Side-chain preferences of a minibinder against YxaF

A glutamate, flanked by small and nonpolar residues in one helix, lends a negative charge to an otherwise arginine-rich site on YxaF, a putative HTH-type transcriptional regulator from Caulobacterales. The binder considered here is a 65-residue protein with three helices. All structures and binding effects are model predictions, and experiments might show otherwise.

Target sequence: MGNSEKSRALALATAERLFRLQGYSATGLAQIIEESGSPKGSFYYLFPDGKTELALQVLERYVASGVAFLSRAGQDNLVDPDHYIHAICDGLAAEMAASQFQLGCIIQNMTIDKVFEVPAVAEKLQSGAAAWESCLSDQLEKRGMDQPSAQSRAKALLAALEGARTLARIQSSTEPFKAVARAFTATAK

Starting binder: MKKYPSPNNPEAKAEILKLISLISSLVLDGIDVDEAIEELREKFREAGMPDEEFEGLKKYLVGPN

Predicted complex (target, then binder):
């Protein structure tokens, strides 16, 4: 990989981290440039339309990272949808704990931010949430759940996982993810 | 289950956040993550995490391979 590809990855990772840590509005381009180590000229060459263009690219990549996680979870059991639900809850809990419960969800942060008024951002937030829901539904269906049930379960599960992330931050605890796993699987009943 | 061990100083905490976000970005772009993963392992090892526990976290961050 070339140096410009690594520099771009570092700039995007820095912006993602700051958006997750402190929100979109609180994160200025100057902070991103300084913390990424990118020269200003190189940064504006990569992101000529400024913070909104950067936000769209970060959001797209954040959504893709979530899809990748949801796709790789639970690969040690391809027949039990409850195993899959436990695997994604365990993975999200592990990430939250590893970040010391400091990294939030960019999708949540942007829905309460003025940037949500930008049509391209609102559209990408909607399609991003839909992509996560579809991935969950596909994984449940592959493990034997009928399509209408998988779609309904995925919608509820996504809402619960986003809520668990918020509560995990507030509580500095992975317990909200355990609660979701218990509520969505037969092993808790 | 349990909280992962956390470093005591704010600089080490900030470095863990940077590494987690960087690893996610590198994985997405197909860029080699070995250096970043080893730095993350060292930060957690200094905080008291056994290597076996770190391998579990690595699996969630980058996948089973």
């Amino acid at each position: 990989m070339g140096n410009s590809e690594k520099s771009r990855a570092l700039a995007l990772a820095t912006a993602e981290r700051l958006f997750r840590l402190q929100g979109y509005s609180a994160t200025g381009l100057a902070q991103i440039i300084e913390e990424s180590g990118s020269p200003k000229g190189s940064f504006y060459y990569l992101f000529p339309d400024g913070k909104t263009e950067l936000a769209l690219q970060v959001l797209e990549r954040y959504v893709a990272s979530g899809v990748a996680f949801l796709s790789r979870a639970g690969q040690d059991n391809l027949v039990d949808p409850d195993h899959y639900i436990h695997a994604i809850c365990d993975g999200l809990a592990a990430e939250m704990a590893a970040s010391q419960f400091q990294l939030g969800c960019i999708i949540q942060n942007m829905t309460i931010d003025k940037v949500f008024e930008v049509p391209a951002v609102a559209e990408k937030l909607q399609s991003g949430a839909a992509a996560w829901e579809s991935c969950l539904s596909d994984q449940l269906e592959k493990r034997g759940m009928d399509q209408p049930s998988a779609q309904s379960r995925a919608k509820a599960l996504l809402a619960a996982l986003e809520g668990a992330r918020t509560l995990a931050r507030i509580q500095s605890s992975t317990e909200p993810f355990k609660a979701v796993a218990r509520a969505f699987t037969a092993t808790a009943k | 289950m349990k909280k992962y061990p956390s470093p005591n100083n704010p600089e080490a905490k900030a470095e863990i956040l940077k590494l987690i976000s960087l690893i996610s970005s590198l994985v997405l772009d197909g860029i080699d993550v070995d250096e970043a993963i080893e730095e993350l392992r060292e930060k957690f090892r200094e905080a008291g995490m056994p290597d076996e526990e770190f391998e579990g976290l690595k699996k969630y961050l980058v996948g089973p391979n």

The starting design is the current lead until a variant surpasses it. The first variant has glutamine in place of Ile20, which packs against target Ala98 and Ser99, and aspartate in place of Leu61, whose backbone hydrogen-bonds to target Arg72. Together they greatly weaken the predicted association. No reliable pose emerges, perhaps because two hydrophobic side chains become polar at once.

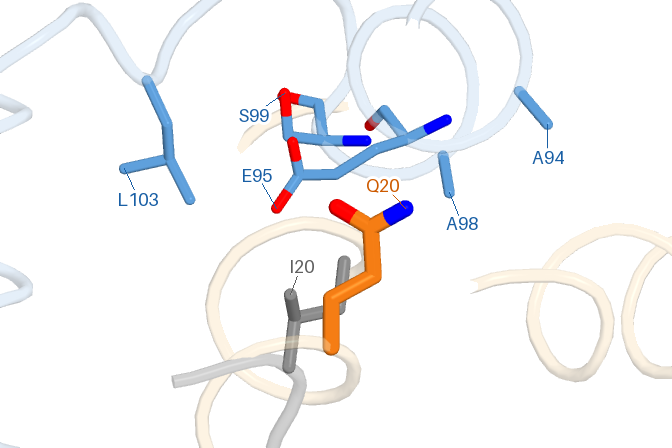
Glutamine at binder position 20, overlaid on the earlier pose near target Glu95, Ala98 and Leu103, with the old side chain gray, the new orange and target residues blue. In every panel, a dashed line is a polar contact in that particular model; the discussion ignores those that don't recur across predictions.

Aspartate in place of Leu28 alters a first-helix residue resting on target Arg61 and Ala64. Predicted affinity is sharply reduced, and the binding mode becomes uncertain. Despite the arginine's charge, this spot probably favors nonpolar packing.

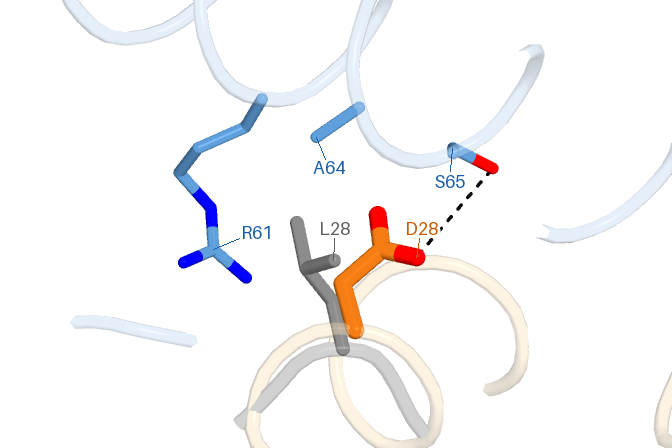
Aspartate at binder position 28, with target Arg61, Ala64 and Ser65.

Next come tyrosine in place of Phe44, which touches target Ala98, and proline in place of Leu57, which covers target Ala94 and Ala98. The pair is predicted to be detrimental. Both new residues reach Ala98, but position 57 loses Ala94, and proline may strain the third helix.

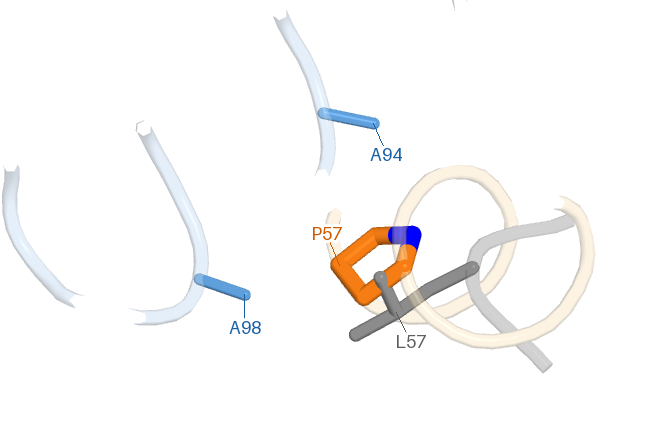
Proline at binder position 57, with target Ala94 and Ala98.

Another variant has proline in place of Ser21, which lies against target Arg17, and glycine in place of Leu61, the backbone partner of target Arg72. The target is expected to be bound far worse than by the current lead. No dependable pose results; either substitution could destabilize its helix.

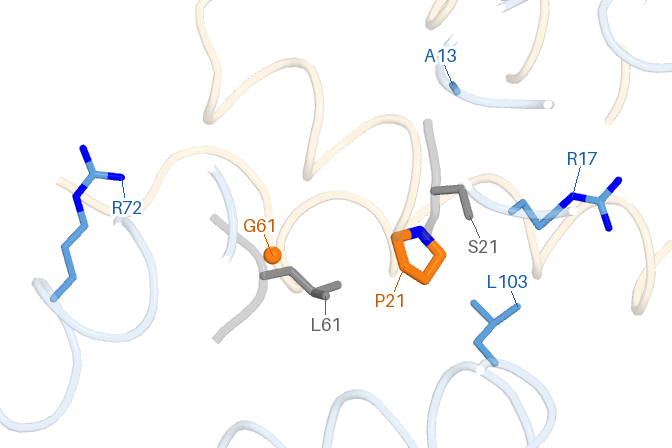
Proline and glycine at binder positions 21 and 61, with target Ala13, Arg17 and Arg72.

Methionine in place of Leu57, over target Ala94 and Ala98, is combined with lysine in place of Leu61, beside target Arg72. The modelled association weakens. Methionine keeps only Ala98, while lysine gives up the backbone bond and forms a salt bridge with target Glu95, close to the like-charged target Arg20. The bridge apparently cannot offset the losses.

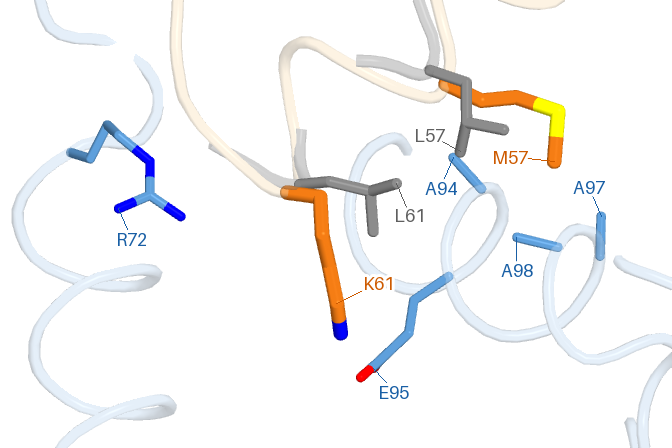
Methionine and lysine at binder positions 57 and 61, with target Arg72, Glu95 and Ala98.

Lysine in place of Ser24 removes a first-helix hydroxyl that hydrogen-bonds to target Ser65. Predicted affinity improves, and this variant becomes the current lead. The lysine forms salt bridges with target Glu16 and Glu95, plausibly outweighing repulsion from target Arg20. Binder Tyr60 also gains contacts with target Phe69 and Glu95.

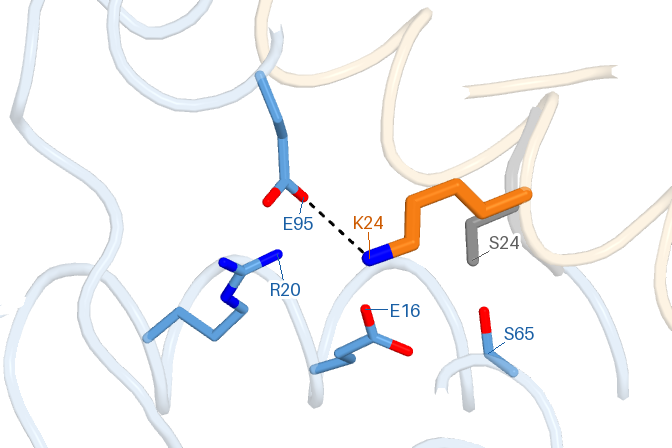
Lysine at binder position 24, with target Glu16, Arg20, Ser65 and Glu95.

Isoleucine in place of Leu17 reshapes a side chain touching target Leu21, Ser99 and Leu103. The substitution is computed to be detrimental. Isoleucine trades Leu103 for target Arg17 and Gln102, and binder Lys24 loses its bridge to target Glu16, so the branched side chain may seat the helix differently in this background.

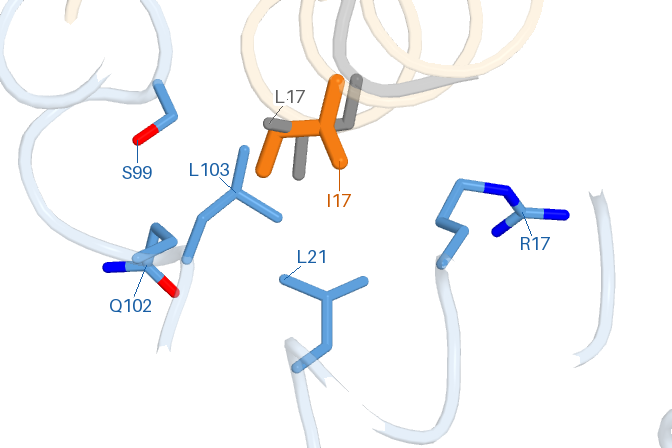
Isoleucine at binder position 17, with target Arg17, Leu21, Gln102 and Leu103.

Isoleucine in place of Tyr60 removes a third-helix ring that packs on target Phe69, Gly91 and Glu95; the tyrosine also hydrogen-bonds to Glu95 and, through its backbone, to target Arg72. Much poorer binding is expected, with no credible pose. A broad, flat ring probably covers the surface over the glycine as isoleucine cannot.

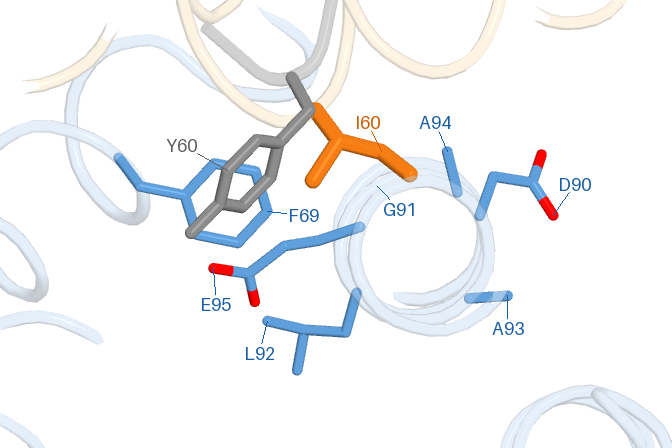
Isoleucine at binder position 60, overlaid on the earlier pose near target Phe69, Gly91 and Glu95.

Glutamine in place of Ile16 changes a residue that only grazes target Ala98 and Gln100. The predicted association weakens greatly, and the binder cannot be placed reliably. Such light contacts hardly explain this; the isoleucine may support the binder's own fold.

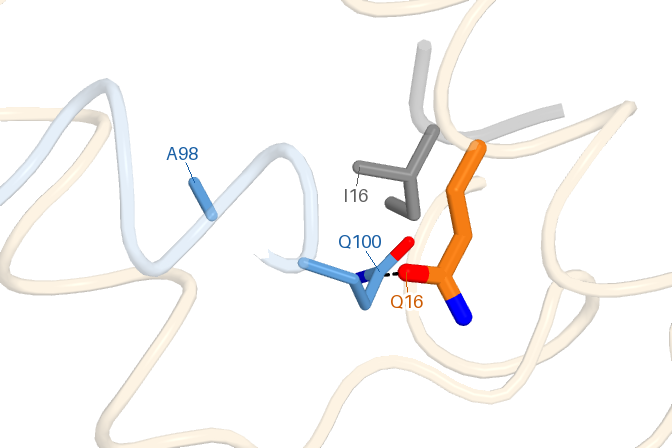
Glutamine at binder position 16, with target Ala98 and Gln100.

The next variant has methionine in place of Ile20, on target Ala98, and arginine in place of Lys24, which bridges target Glu16 and Glu95. Predicted affinity is essentially unchanged, and the current lead stays. Methionine retains Ala98, but arginine makes neither bridge and remains near target Arg20, suggesting that the bridges are not the whole story at this position.

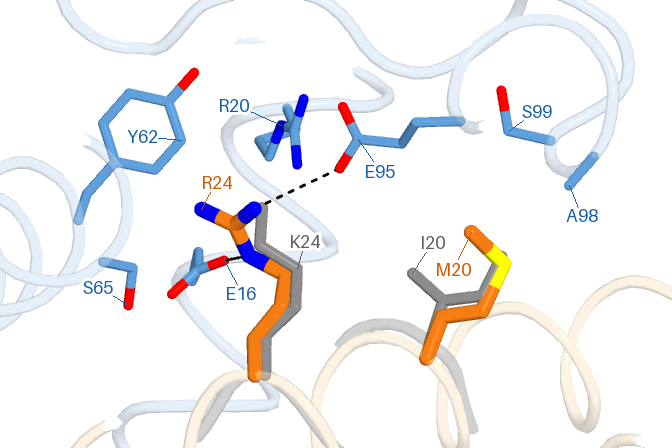
Methionine and arginine at binder positions 20 and 24, with target Glu16, Arg20, Glu95 and Ala98.

Alanine in place of Lys18, which lies against the like-charged target Arg17, accompanies histidine in place of Tyr60, the ring on target Phe69, Gly91 and Glu95. The combination is predicted to be strongly detrimental. Both keep their packing partners, and histidine exchanges the Glu95 hydrogen bond for one to the Gly91 backbone. Its smaller, more polar ring may fit poorly, though the alanine could contribute.

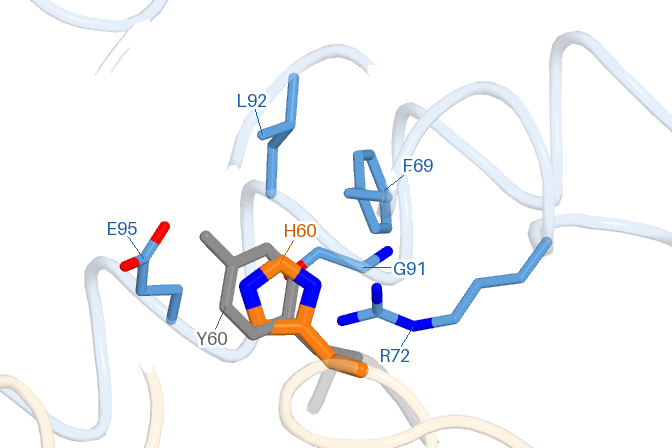
Histidine at binder position 60, with target Phe69, Gly91 and Glu95.

Arginine in place of Lys24, the partner of target Glu16 and Glu95, returns with glutamine in place of Leu28, on target Arg61 and Ala64. The target is expected to be bound far less well, and no pose is convincing. Since the arginine is tolerated alongside Met20, suspicion falls on the loss of leucine.

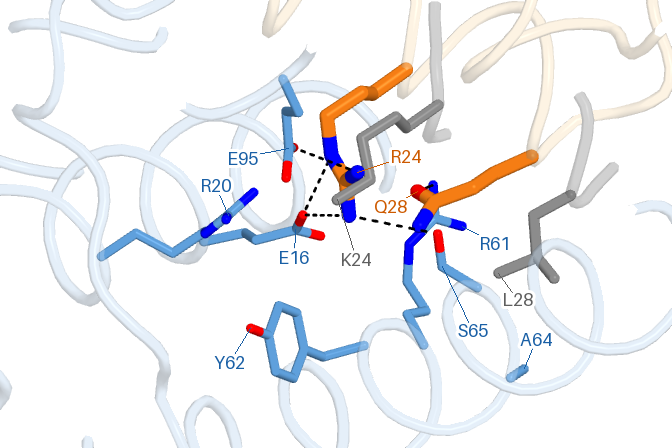
Arginine and glutamine at binder positions 24 and 28, with target Arg61, Ala64 and Glu95.

Isoleucine in place of Leu17, on target Leu21, Ser99 and Leu103, is now paired with phenylalanine in place of Tyr60, which hydrogen-bonds to target Glu95. The computed association strengthens, and both substitutions enter the current lead. Phenylalanine loses that bond but preserves the ring's packing, while isoleucine keeps all of leucine's partners and adds target Arg17 and Gln102. As isoleucine alone is unfavorable, its effect seems to depend on context.

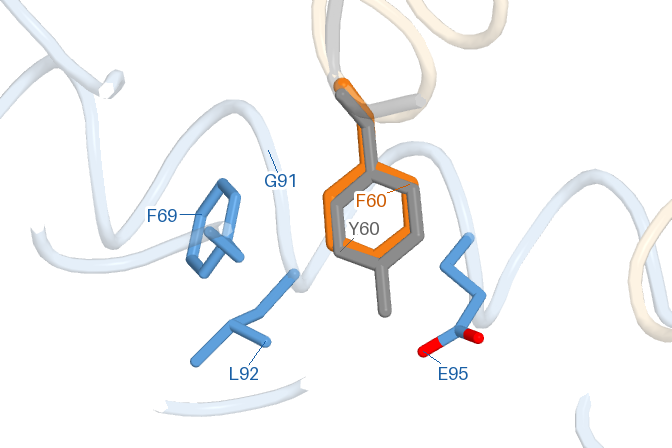
Phenylalanine at binder position 60, with target Phe69, Gly91, Leu92 and Glu95.

Lysine in place of Ser6, in a loop, and threonine in place of Val33, in the second helix, alter residues with no lasting target contact. Predicted affinity improves, and both are carried forward. Neither new residue engages the target steadily, and although binder Leu57 gains contact with target Glu95, the contacts give no clear explanation.

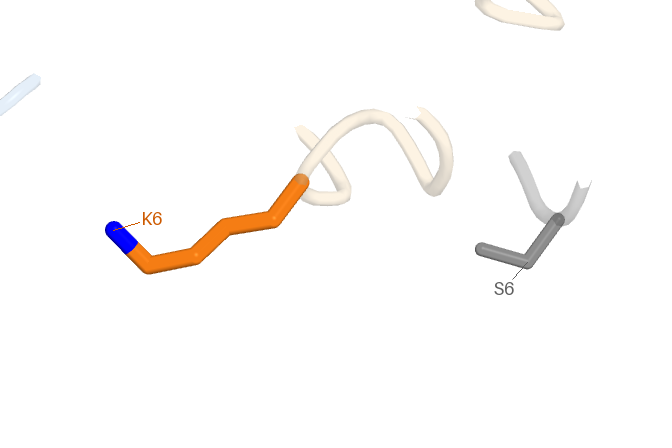
Lysine at binder position 6, with the designs superimposed and no target residue near enough to draw.

A further variant has histidine in place of Ile20, now packed on target Glu95 and Leu103, and isoleucine in place of Met49, a loop residue on target Ala98. The pair is computed to be highly detrimental. Histidine hydrogen-bonds to Glu95, but binder Lys24 switches from that glutamate to target Glu16, and Ile49 only brushes the surface. Burying a polar ring may cost more than its bonds return.

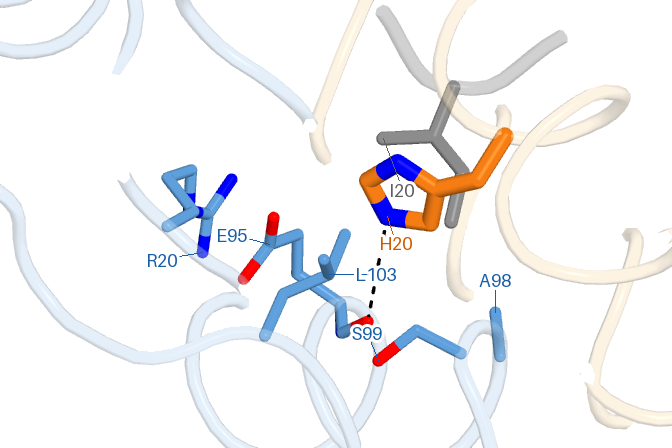
Histidine at binder position 20, with target Glu95, Ala98, Ser99 and Leu103.

Asparagine in place of Lys3 changes a loop residue that has no persistent target contact in the current lead. The target is expected to be bound about as well as before, and the substitution is not retained. Asparagine likewise finds no steady partner, which probably explains the indifference.

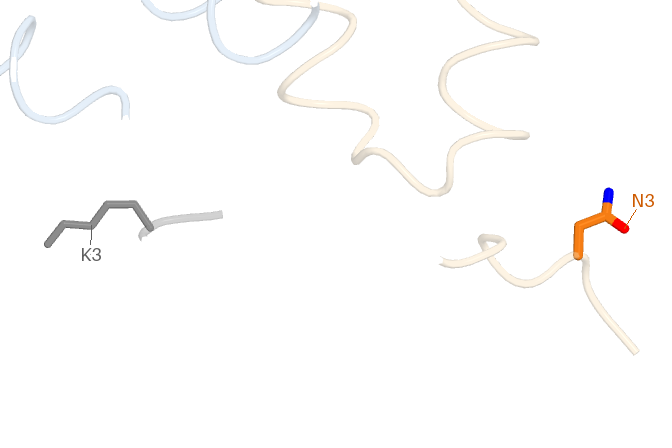
Asparagine at binder position 3, with the designs superimposed and no target residue within drawing range.

Methionine in place of Ile17, which spans target Arg17, Leu21, Ser99, Gln102 and Leu103, comes with glutamate in place of Leu57, on target Glu95 and Ala98. The predicted association weakens greatly. Methionine loses Arg17 and Leu21, and the new glutamate, despite bonding to the Glu95 backbone, sets one negative charge beside another. Both effects may contribute.

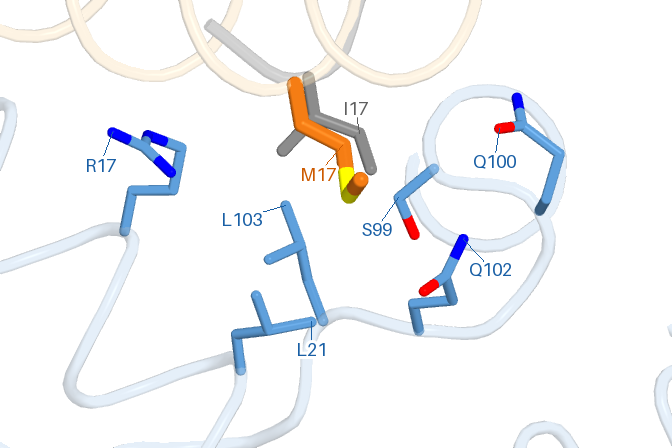
Methionine at binder position 17, with target Arg17, Leu21, Gln102 and Leu103.

Glutamate in place of Lys2, a loop residue without steady target contact, is paired with tyrosine in place of Phe60, on target Phe69, Gly91, Leu92 and Glu95. Predicted affinity is about unchanged, and the current lead stands. Tyrosine keeps the packing and restores the Glu95 hydrogen bond, suggesting that the ring matters more than its hydroxyl.

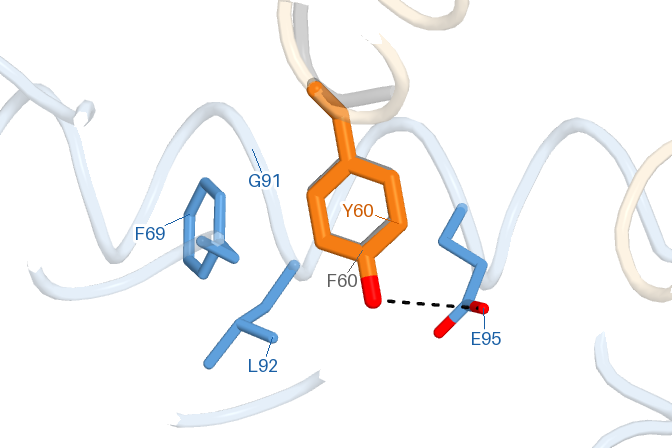
Tyrosine at binder position 60, with target Phe69, Gly91, Leu92 and Glu95.

The best design overall carries Lys6, Ile17, Lys24, Thr33 and Phe60. It has a confidently modelled interface and is predicted to bind far better than the starting design.

Final binder: MKKYPKPNNPEAKAEIIKLISLIKSLVLDGIDTDEAIEELREKFREAGMPDEEFEGLKKFLVGPN

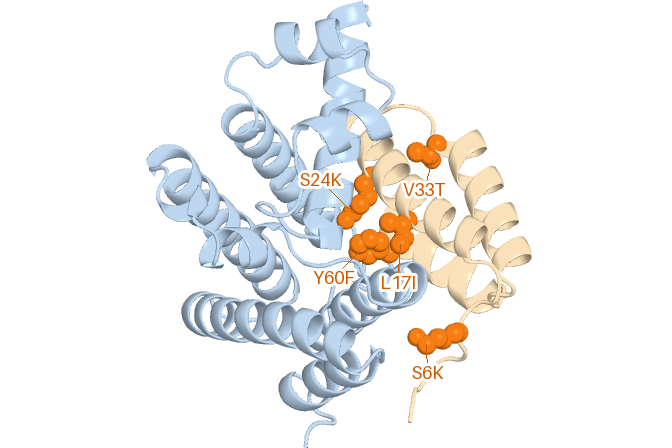
The final complex, with the target pale blue, the binder pale orange and the substituted side chains as orange spheres.

The predictions favor a binder that presents largely hydrophobic first and third helices to this target. Position 60 calls for phenylalanine or tyrosine over target Phe69 and Gly91, and position 28 for leucine against target Arg61 and Ala64, while binder Ser25 and Asp29 supply that arginine's polar partners. Nonpolar residues at 16, 17, 20, 49 and 57 cover the patch around target Leu21, Ala98 and Leu103, and binder Leu61 keeps its backbone bond to target Arg72. Position 24 favors a long, positive side chain near target Glu95. The models argue against polar residues at 16 and 28 and isoleucine at 60. Less certainly, since these appear only in pairs, they disfavor polar residues at 20, histidine at 60, an acid at 57, proline within the helices and the loss of Leu61.